# Side-chain changes in a minibinder against L-dopachrome isomerase

The binder covered a largely helical surface of L-dopachrome isomerase from Opitutae, where exposed leucines lay among small polar side chains and charged residues. The 90-residue minibinder met this surface mainly through its second and third helices.

Target sequence: MPLLQVTSNLQLTDSERSNCLLTLSKAIAELLGKKESYVMTSWTSAKMTMGGTEAPCIYLDLQSIRLPEDAPKQLTPELCERVRLTTDIQADRIYINYQDAAPTHWGWNGKTFA

Starting binder sequence: DPYRAARELLERIARLIRESGLGPEAVLETAFQMTIAGYGRMSLDEFTRVVATLQKMRKAINAGRAQGLSDEEILARMERAVQRALRALD

In silico complex, binder last:
């Protein structure tokens, strides 16, 4: 049930974006203890600045039902390192937002998880 | 061997560099496609290590083009990145 939305100004080929998204998909599934079949990731390319510069940066928005309270603290260093290894974007140019979604507000396969 | 799938893939990529006759950019794209195809056989650590190696190959292409290096010189640098990754699995 995790959704990771990735937004970046980094210029990558389709295959490079796929490899990054797949790395993050495995990481999210493993670290949250969820089946990867329920993980969705996406990439949006955008014009971006951070700190007044257009140097490469990346924004991760992770939404999940039943997100453990300590998951943001545990996930952040792991996700930043995987982004660094697969894109060369350094941790100080990565923002991650976490959202714990109510099961009644998360739909899949024609139903909510309520 | 906890790194068997990654080792096998990196060895295939090294062979691609030496034997395909493709230029650096085509080699890199083919390697990314091979890595996607191997996704289900690799652990997270294996997949991350392979993708990081492909990133180093891309950096070798970018630096080599900026320096005006030949394709042969760039391919040699790309292969050295792969060989270093293979040694790191031992």
């Amino acid at each position: 049930m995790p959704l990771l939305q990735v937004t970046s100004n980094l210029q990558l080929t389709d295959s490079e974006r796929s490899n990054c998204l797949l790395t993050l998909s495995k990481a999210i599934a493993e670290l949250l203890g969820k089946k990867e079949s329920y993980v969705m990731t996406s990439w949006t390319s955008a014009k971006m600045t951070m700190g007044g510069t257009e140097a490469p940066c990346i924004y991760l928005d992770l939404q999940s039902i039943r997100l453990p309270e300590d998951a943001p603290k545990q996930l952040t260093p792991e996700l930043c390192e995987r982004v660094r290894l697969t894109t060369d974007i350094q941790a100080d140019r990565i923002y991650i937002n976490y959202q714990d979604a109510a099961p009644t507000h998360w739909g899949w396969n024609g139903k909510t998880f309520a | 061997d906890p790194y068997r799938a990654a080792r096998e893939l990196l060895e295939r990529i090294a062979r691609l560099i030496r034997e395909s006759g493709l230029g650096p950019e085509a080699v890199l794209e083919t390697a990314f496609q091979m890595t996607i195809a191997g996704y289900g056989r690799m652990s997270l650590d294996e997949f991350t290590r392979v993708v990081a190696t492909l990133q180093k190959m891309r950096k070798a292409i970018n630096a080599g083009r900026a320096q005006g290096l030949s394709d042969e010189e760039i391919l040699a640098r790309m292969e050295r990145a792969v060989q270093r990754a293979l040694r790191a699995l031992d």

All structures and outcomes here were computed, and none was measured in the laboratory. Each design was made from, and compared with, the current lead, which was initially the starting binder.

## 1. Q55R

Q55R, in helix 3, outperformed the starting binder in silico and became the current lead. Glutamine had rested against target T87. Arginine also reached target T86, hydrogen-bonded to the T87 backbone and formed a salt bridge with D88, suggesting that a long, positive side chain suited this acidic spot.

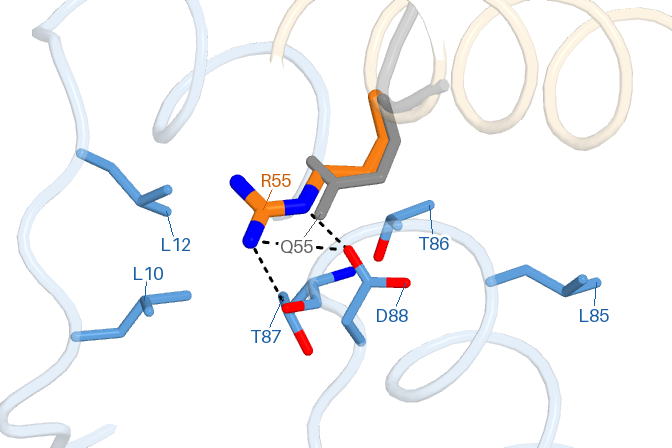
Q55R near target T86, T87 and D88, with the old side chain gray, the new one orange and target residues blue. In every panel, a dashed line is a polar contact in that particular model; the text follows the consensus of the predictions, so the two can differ.

## 2. F47L/A52L

The helix 3 pair F47L/A52L ranked below the current lead. At binder position 47, leucine retained target T23 and K26 but lost L22, while position 52 still touched target L85. Reduced coverage without the aromatic ring was a plausible cause, although neither mutation was tested alone.

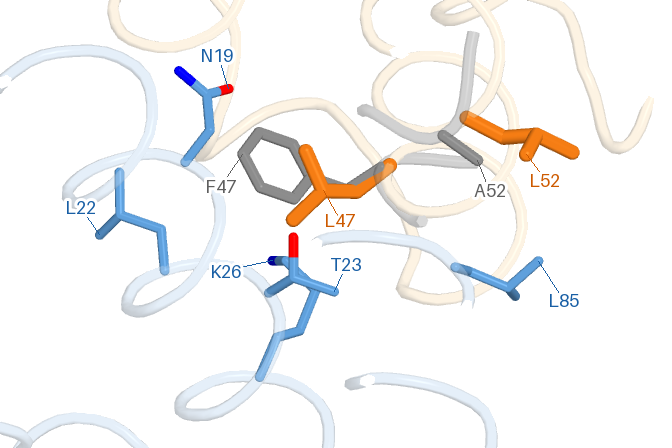
F47L/A52L with target N19, L22, T23, K26 and L85.

## 3. F47R

F47R underperformed in silico. Arginine made hydrogen bonds to target N19 and T23 but gave up the ring's contact with K26, and binder Y39 lost its backbone hydrogen bond to that lysine. In this background, the new polar contacts apparently did not repay the losses.

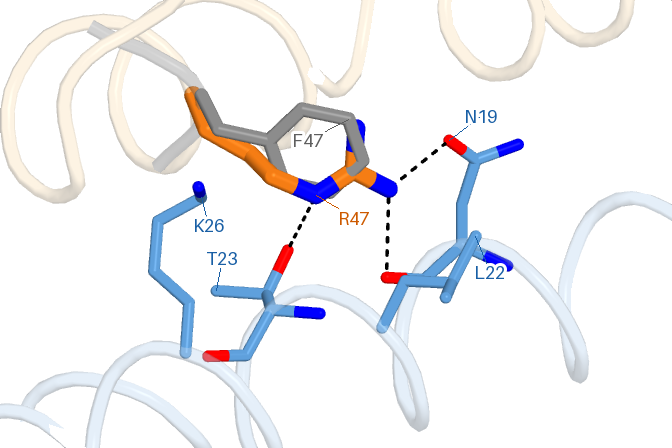
F47R beside target N19, L22, T23 and K26.

## 4. Q33M/R58L

Q33M/R58L ranked far lower than the current lead. Binder Q33, in helix 2, had hydrogen-bonded to target S15, and binder R58, in helix 3, had formed a salt bridge with target E16. The nonpolar replacements only grazed those partners, and either loss could have contributed.

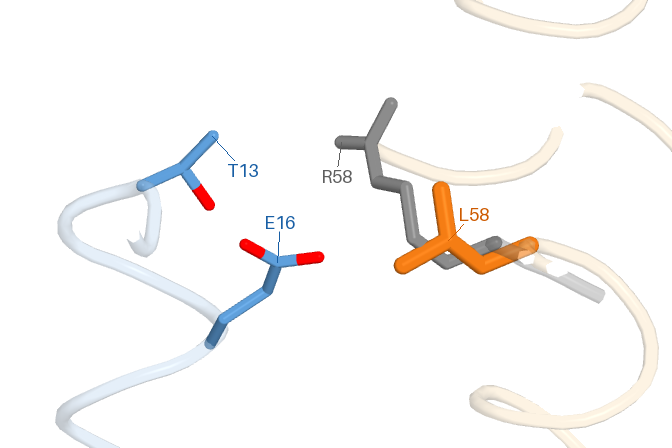
R58L near target T13 and E16.

## 5. L44I

L44I, in helix 3, underperformed by a wide margin in silico. Leucine had lain against target K26, A27, E30 and R82, whereas isoleucine exchanged E30 for T23. Because these isomers differ in where they branch, the site appeared sensitive to side-chain shape.

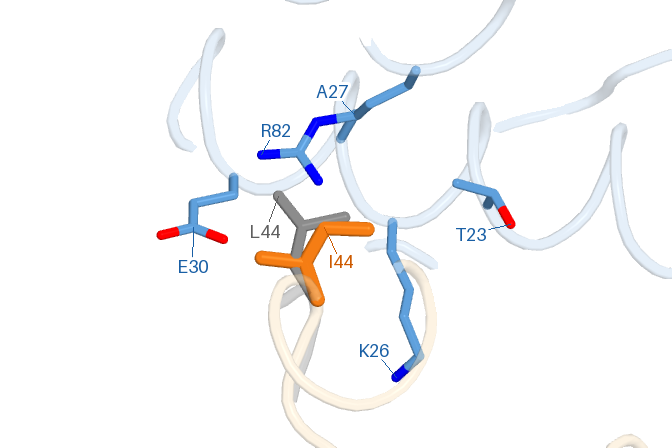
L44I among target T23, K26, A27, E30 and R82.

## 6. D45N/R58E

With D45N/R58E, both in helix 3, the design ranked far lower. Position 45, previously without a steady partner, gained a hydrogen bond to target R82. At position 58, however, the salt bridge to target E16 gave way to neighboring negative charges, whose repulsion may have outweighed that gain.

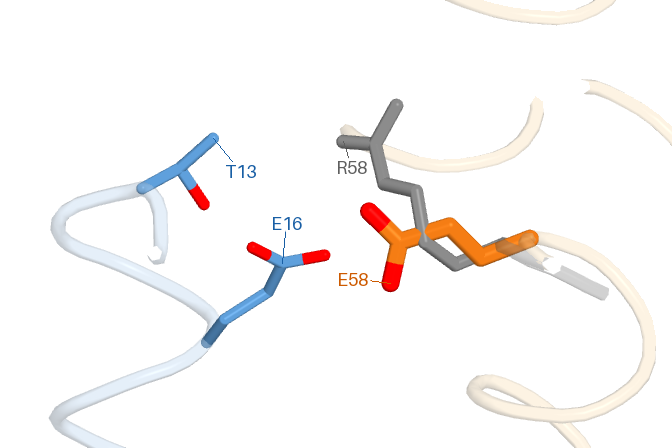
R58E with target T13 and E16.

## 7. Y39T/R55K

Y39T/R55K ranked far below the current lead. In helix 2, threonine still reached target L22 and K26 but lacked tyrosine's hydrogen bonds to target E36 and the L22 backbone. Lysine kept the salt bridge to target D88 but lost the bond to the T87 backbone. The cost could not be divided between the mutations.

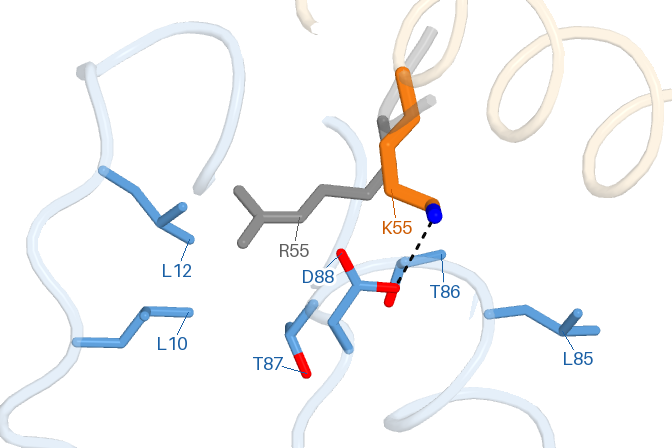
R55K near target L85, T86, T87 and D88.

## 8. L44T/V51L

L44T/V51L underperformed heavily in silico. Threonine hydrogen-bonded to target E30 but lost A27, while the larger residue at position 51, further along helix 3, added contact with target T23. A polar bond may have been a poor substitute for leucine's packing at position 44, though V51L could also have contributed.

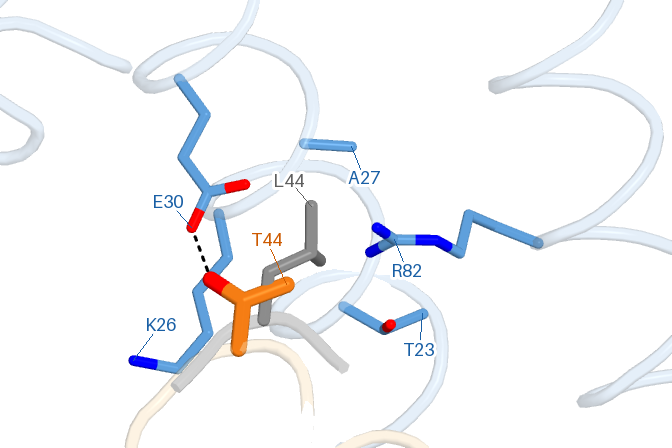
L44T beside target K26, A27, E30 and R82.

## 9. Y39P

The Y39P design ranked far lower. Proline preserved the backbone hydrogen bond to target K26 but none of tyrosine's packing against target L22, K26 and E36. Binder M42 also lost its bond to that lysine. Besides removing the ring, proline may have strained helix 2.

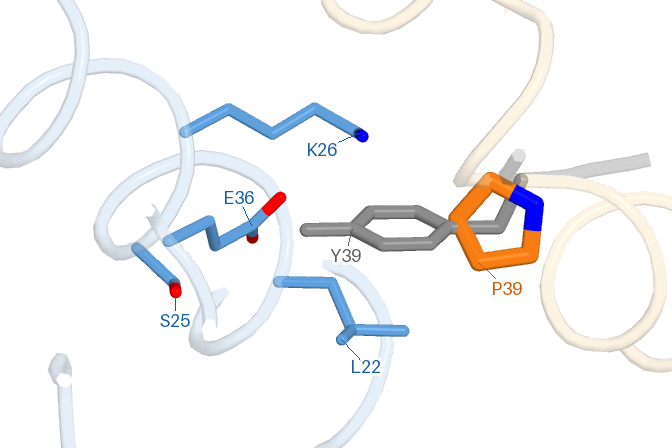
Y39P with target L22, S25, K26 and E36.

## 10. L44Y

L44Y fell far behind the current lead in the ranking. Tyrosine kept all of leucine's partners and added a hydrogen bond to target R82, so the contacts at this position did not explain the result. The ring may have fitted the site less comfortably.

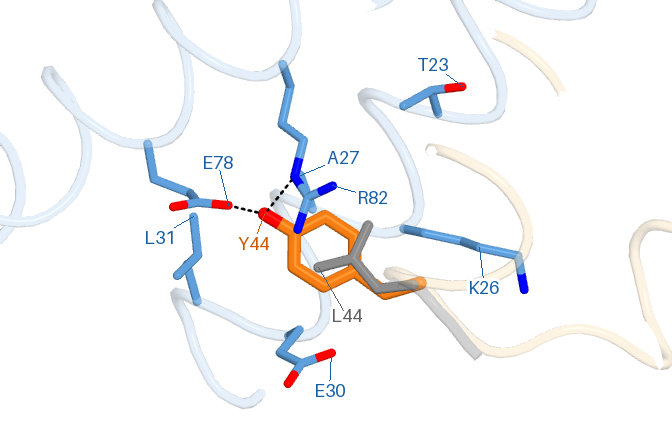
L44Y among target K26, A27, E30 and R82.

## 11. M42Q/L44W

M42Q/L44W greatly underperformed in silico. Binder position 42, in the loop between the contacting helices, kept its backbone hydrogen bond to target K26. Tryptophan extended leucine's contacts to target L31, while binder T48 lost a hydrogen bond to target R82. Poor accommodation of a large ring was possible, but was not isolated here.

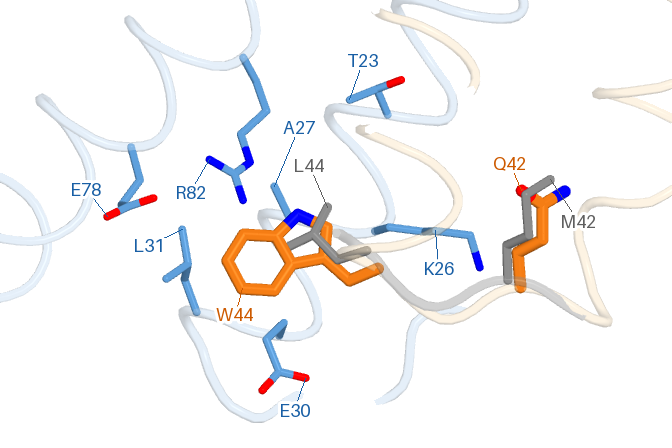
M42Q/L44W near target K26, A27, E30, L31 and R82.

## 12. R55L/K59N

R55L/K59N, in helix 3, ranked lower. Leucine still lay against target T86, T87 and D88, without arginine's bond to the backbone, and asparagine hydrogen-bonded to D88. Neither could keep its predecessor's salt bridge, consistent with a preference for positive charge near this aspartate.

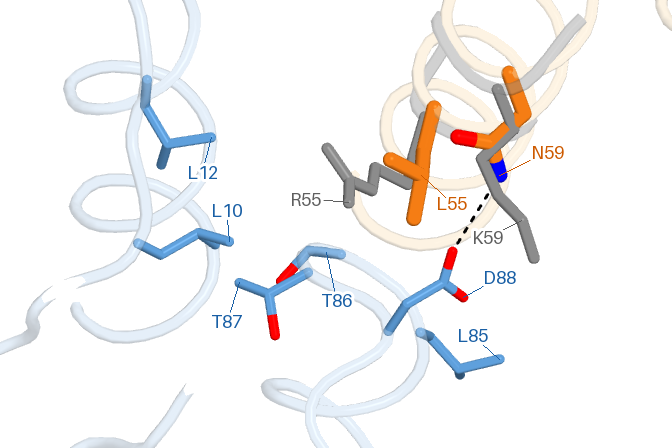
R55L/K59N beside target T86, T87 and D88.

## 13. E29S

E29S, in helix 2, ranked far below the current lead. Glutamate had hydrogen-bonded to target S15, whereas serine made no lasting contact, probably because it was too short. Binder Q33 also lost its bond to the same target residue.

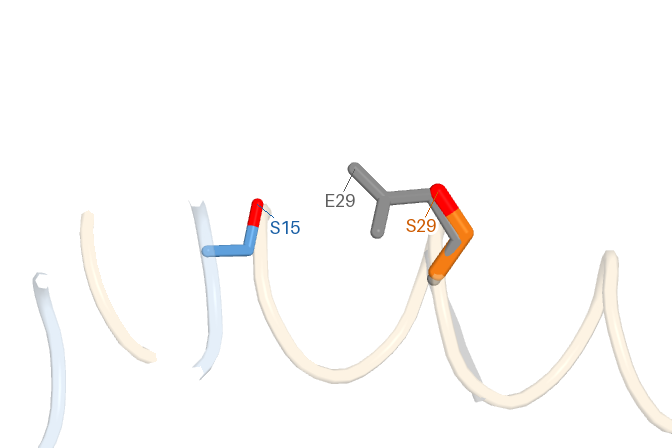
E29S near target S15.

## 14. E29A

E29A underperformed sharply in silico. Alanine also lost the hydrogen bond to target S15, this time with no contact changes elsewhere. Together with E29S, this pointed to the reach and hydrogen-bonding ability of the glutamate itself.

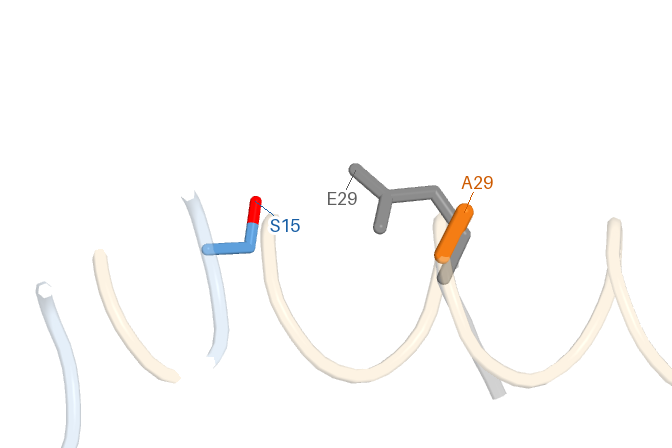
E29A with target S15.

## 15. F32N/F47R

F32N/F47R ranked higher and became the current lead. In helix 2, asparagine replaced phenylalanine's packing against target N19 with hydrogen bonds, and binder T35 and I36 gained contacts along the same target helix. Arginine again bonded to target N19 and T23 while losing K26. Since F47R alone had ranked lower, the gain probably came from F32N, by itself or in combination.

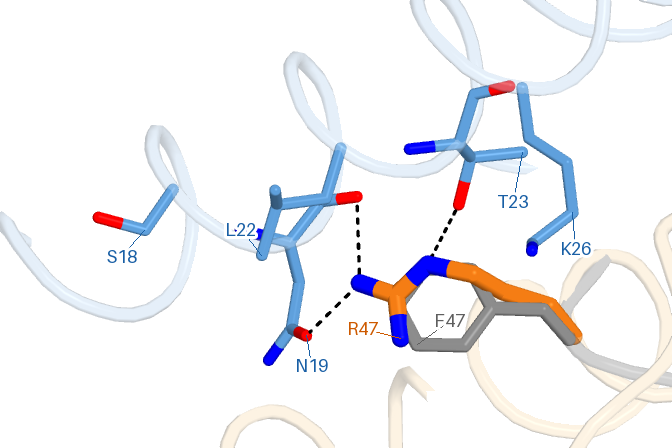
F47R among target S18, N19, L22, T23 and K26.

## 16. R47F/R65K

R47F/R65K outperformed the current lead in silico and was carried forward. The restored phenylalanine gave up arginine's hydrogen bonds but regained target K26, and binder T48 again touched target T23. Position 65, in helix 3, had no steady target contact before or after, making the ring the likelier, though unproven, source of improvement.

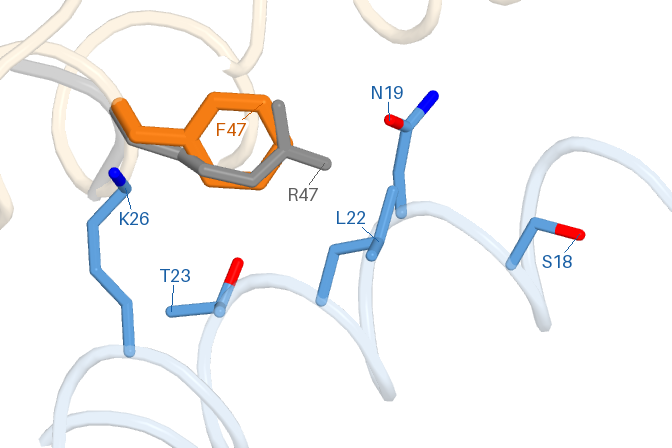
R47F beside target N19, L22, T23 and K26.

## 17. I36A/G40D

I36A/G40D, in helix 2, ranked about level with the current lead and was not retained. Isoleucine had touched target S15, S18, N19 and L22, whereas alanine only brushed N19. Position 40 had no steady partner in either form. The isoleucine's packing thus seemed dispensable, unless G40D compensated indirectly.

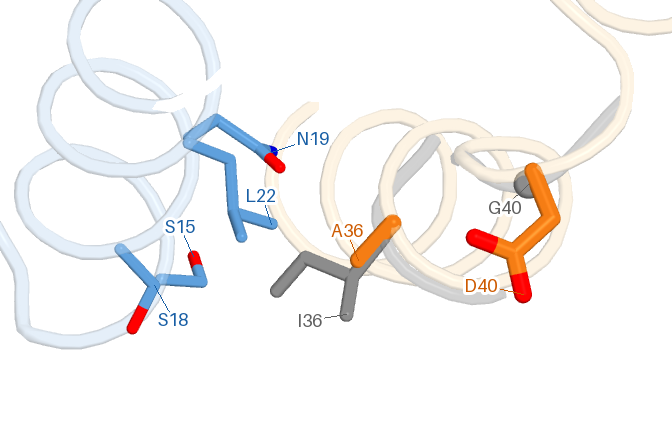
I36A/G40D with target S15, S18, N19 and L22.

## 18. L44I/R58Q

L44I/R58Q ranked far lower. Isoleucine again traded target E30 for T23, and glutamine scarcely reached target E16, losing the salt bridge. L44I alone had been very costly in an earlier background, so the contribution of R58Q remained uncertain.

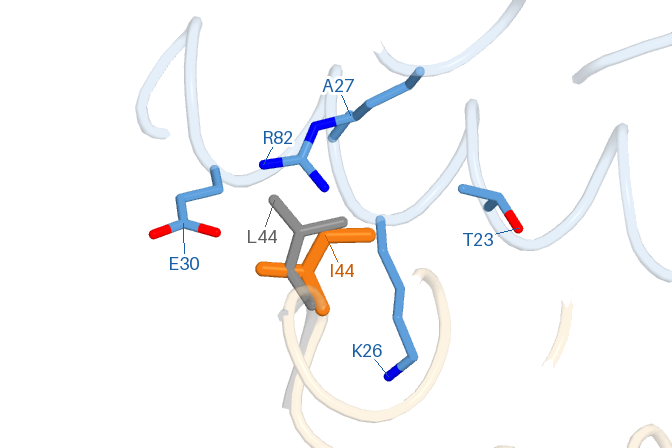
L44I near target T23, K26, A27, E30 and R82.

## The final design and what the predictions favored

The best binder was design 16, which ranked far above the start and had a confidently predicted interface. It carried F32N/Q55R/R65K, with position 47 returned to phenylalanine.

Final binder sequence: DPYRAARELLERIARLIRESGLGPEAVLETANQMTIAGYGRMSLDEFTRVVATLRKMRKAINAGKAQGLSDEEILARMERAVQRALRALD

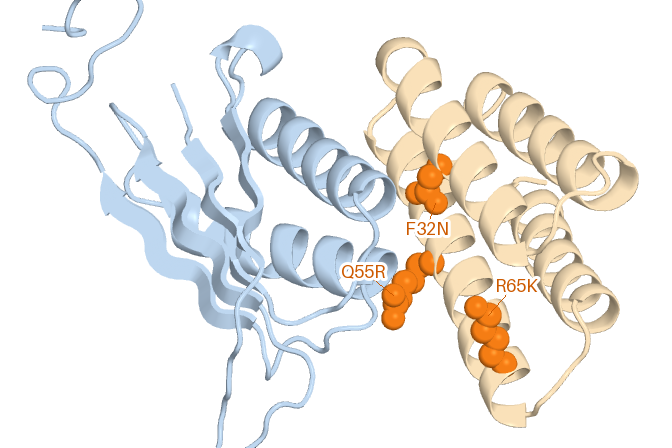
The final complex, with the target pale blue, the binder pale orange and side chains that differ from the start as orange spheres.

The predictions favored nonpolar packing around target L22 and K26, supplied by binder Y39, L44 and F47. Position 44 appeared to need leucine's shape, as every design with isoleucine, threonine, tyrosine or tryptophan there ranked far lower. Designs with tyrosine at 39 and phenylalanine at 47 likewise ranked above their counterparts with other residues.

Around this patch, the predictions favored matched polar partners: glutamate at binder position 29 for target S15, arginine at 55 for target T87 and D88, and probably asparagine at 32 for target N19. Positive residues at binder positions 58 and 59, facing target E16 and D88 respectively, also seemed preferred, although they were changed only alongside other mutations. The changes to avoid, on this computed evidence, were shortening binder E29, reshaping L44, placing proline at 39, and removing or reversing the positive charges opposite target E16 and D88.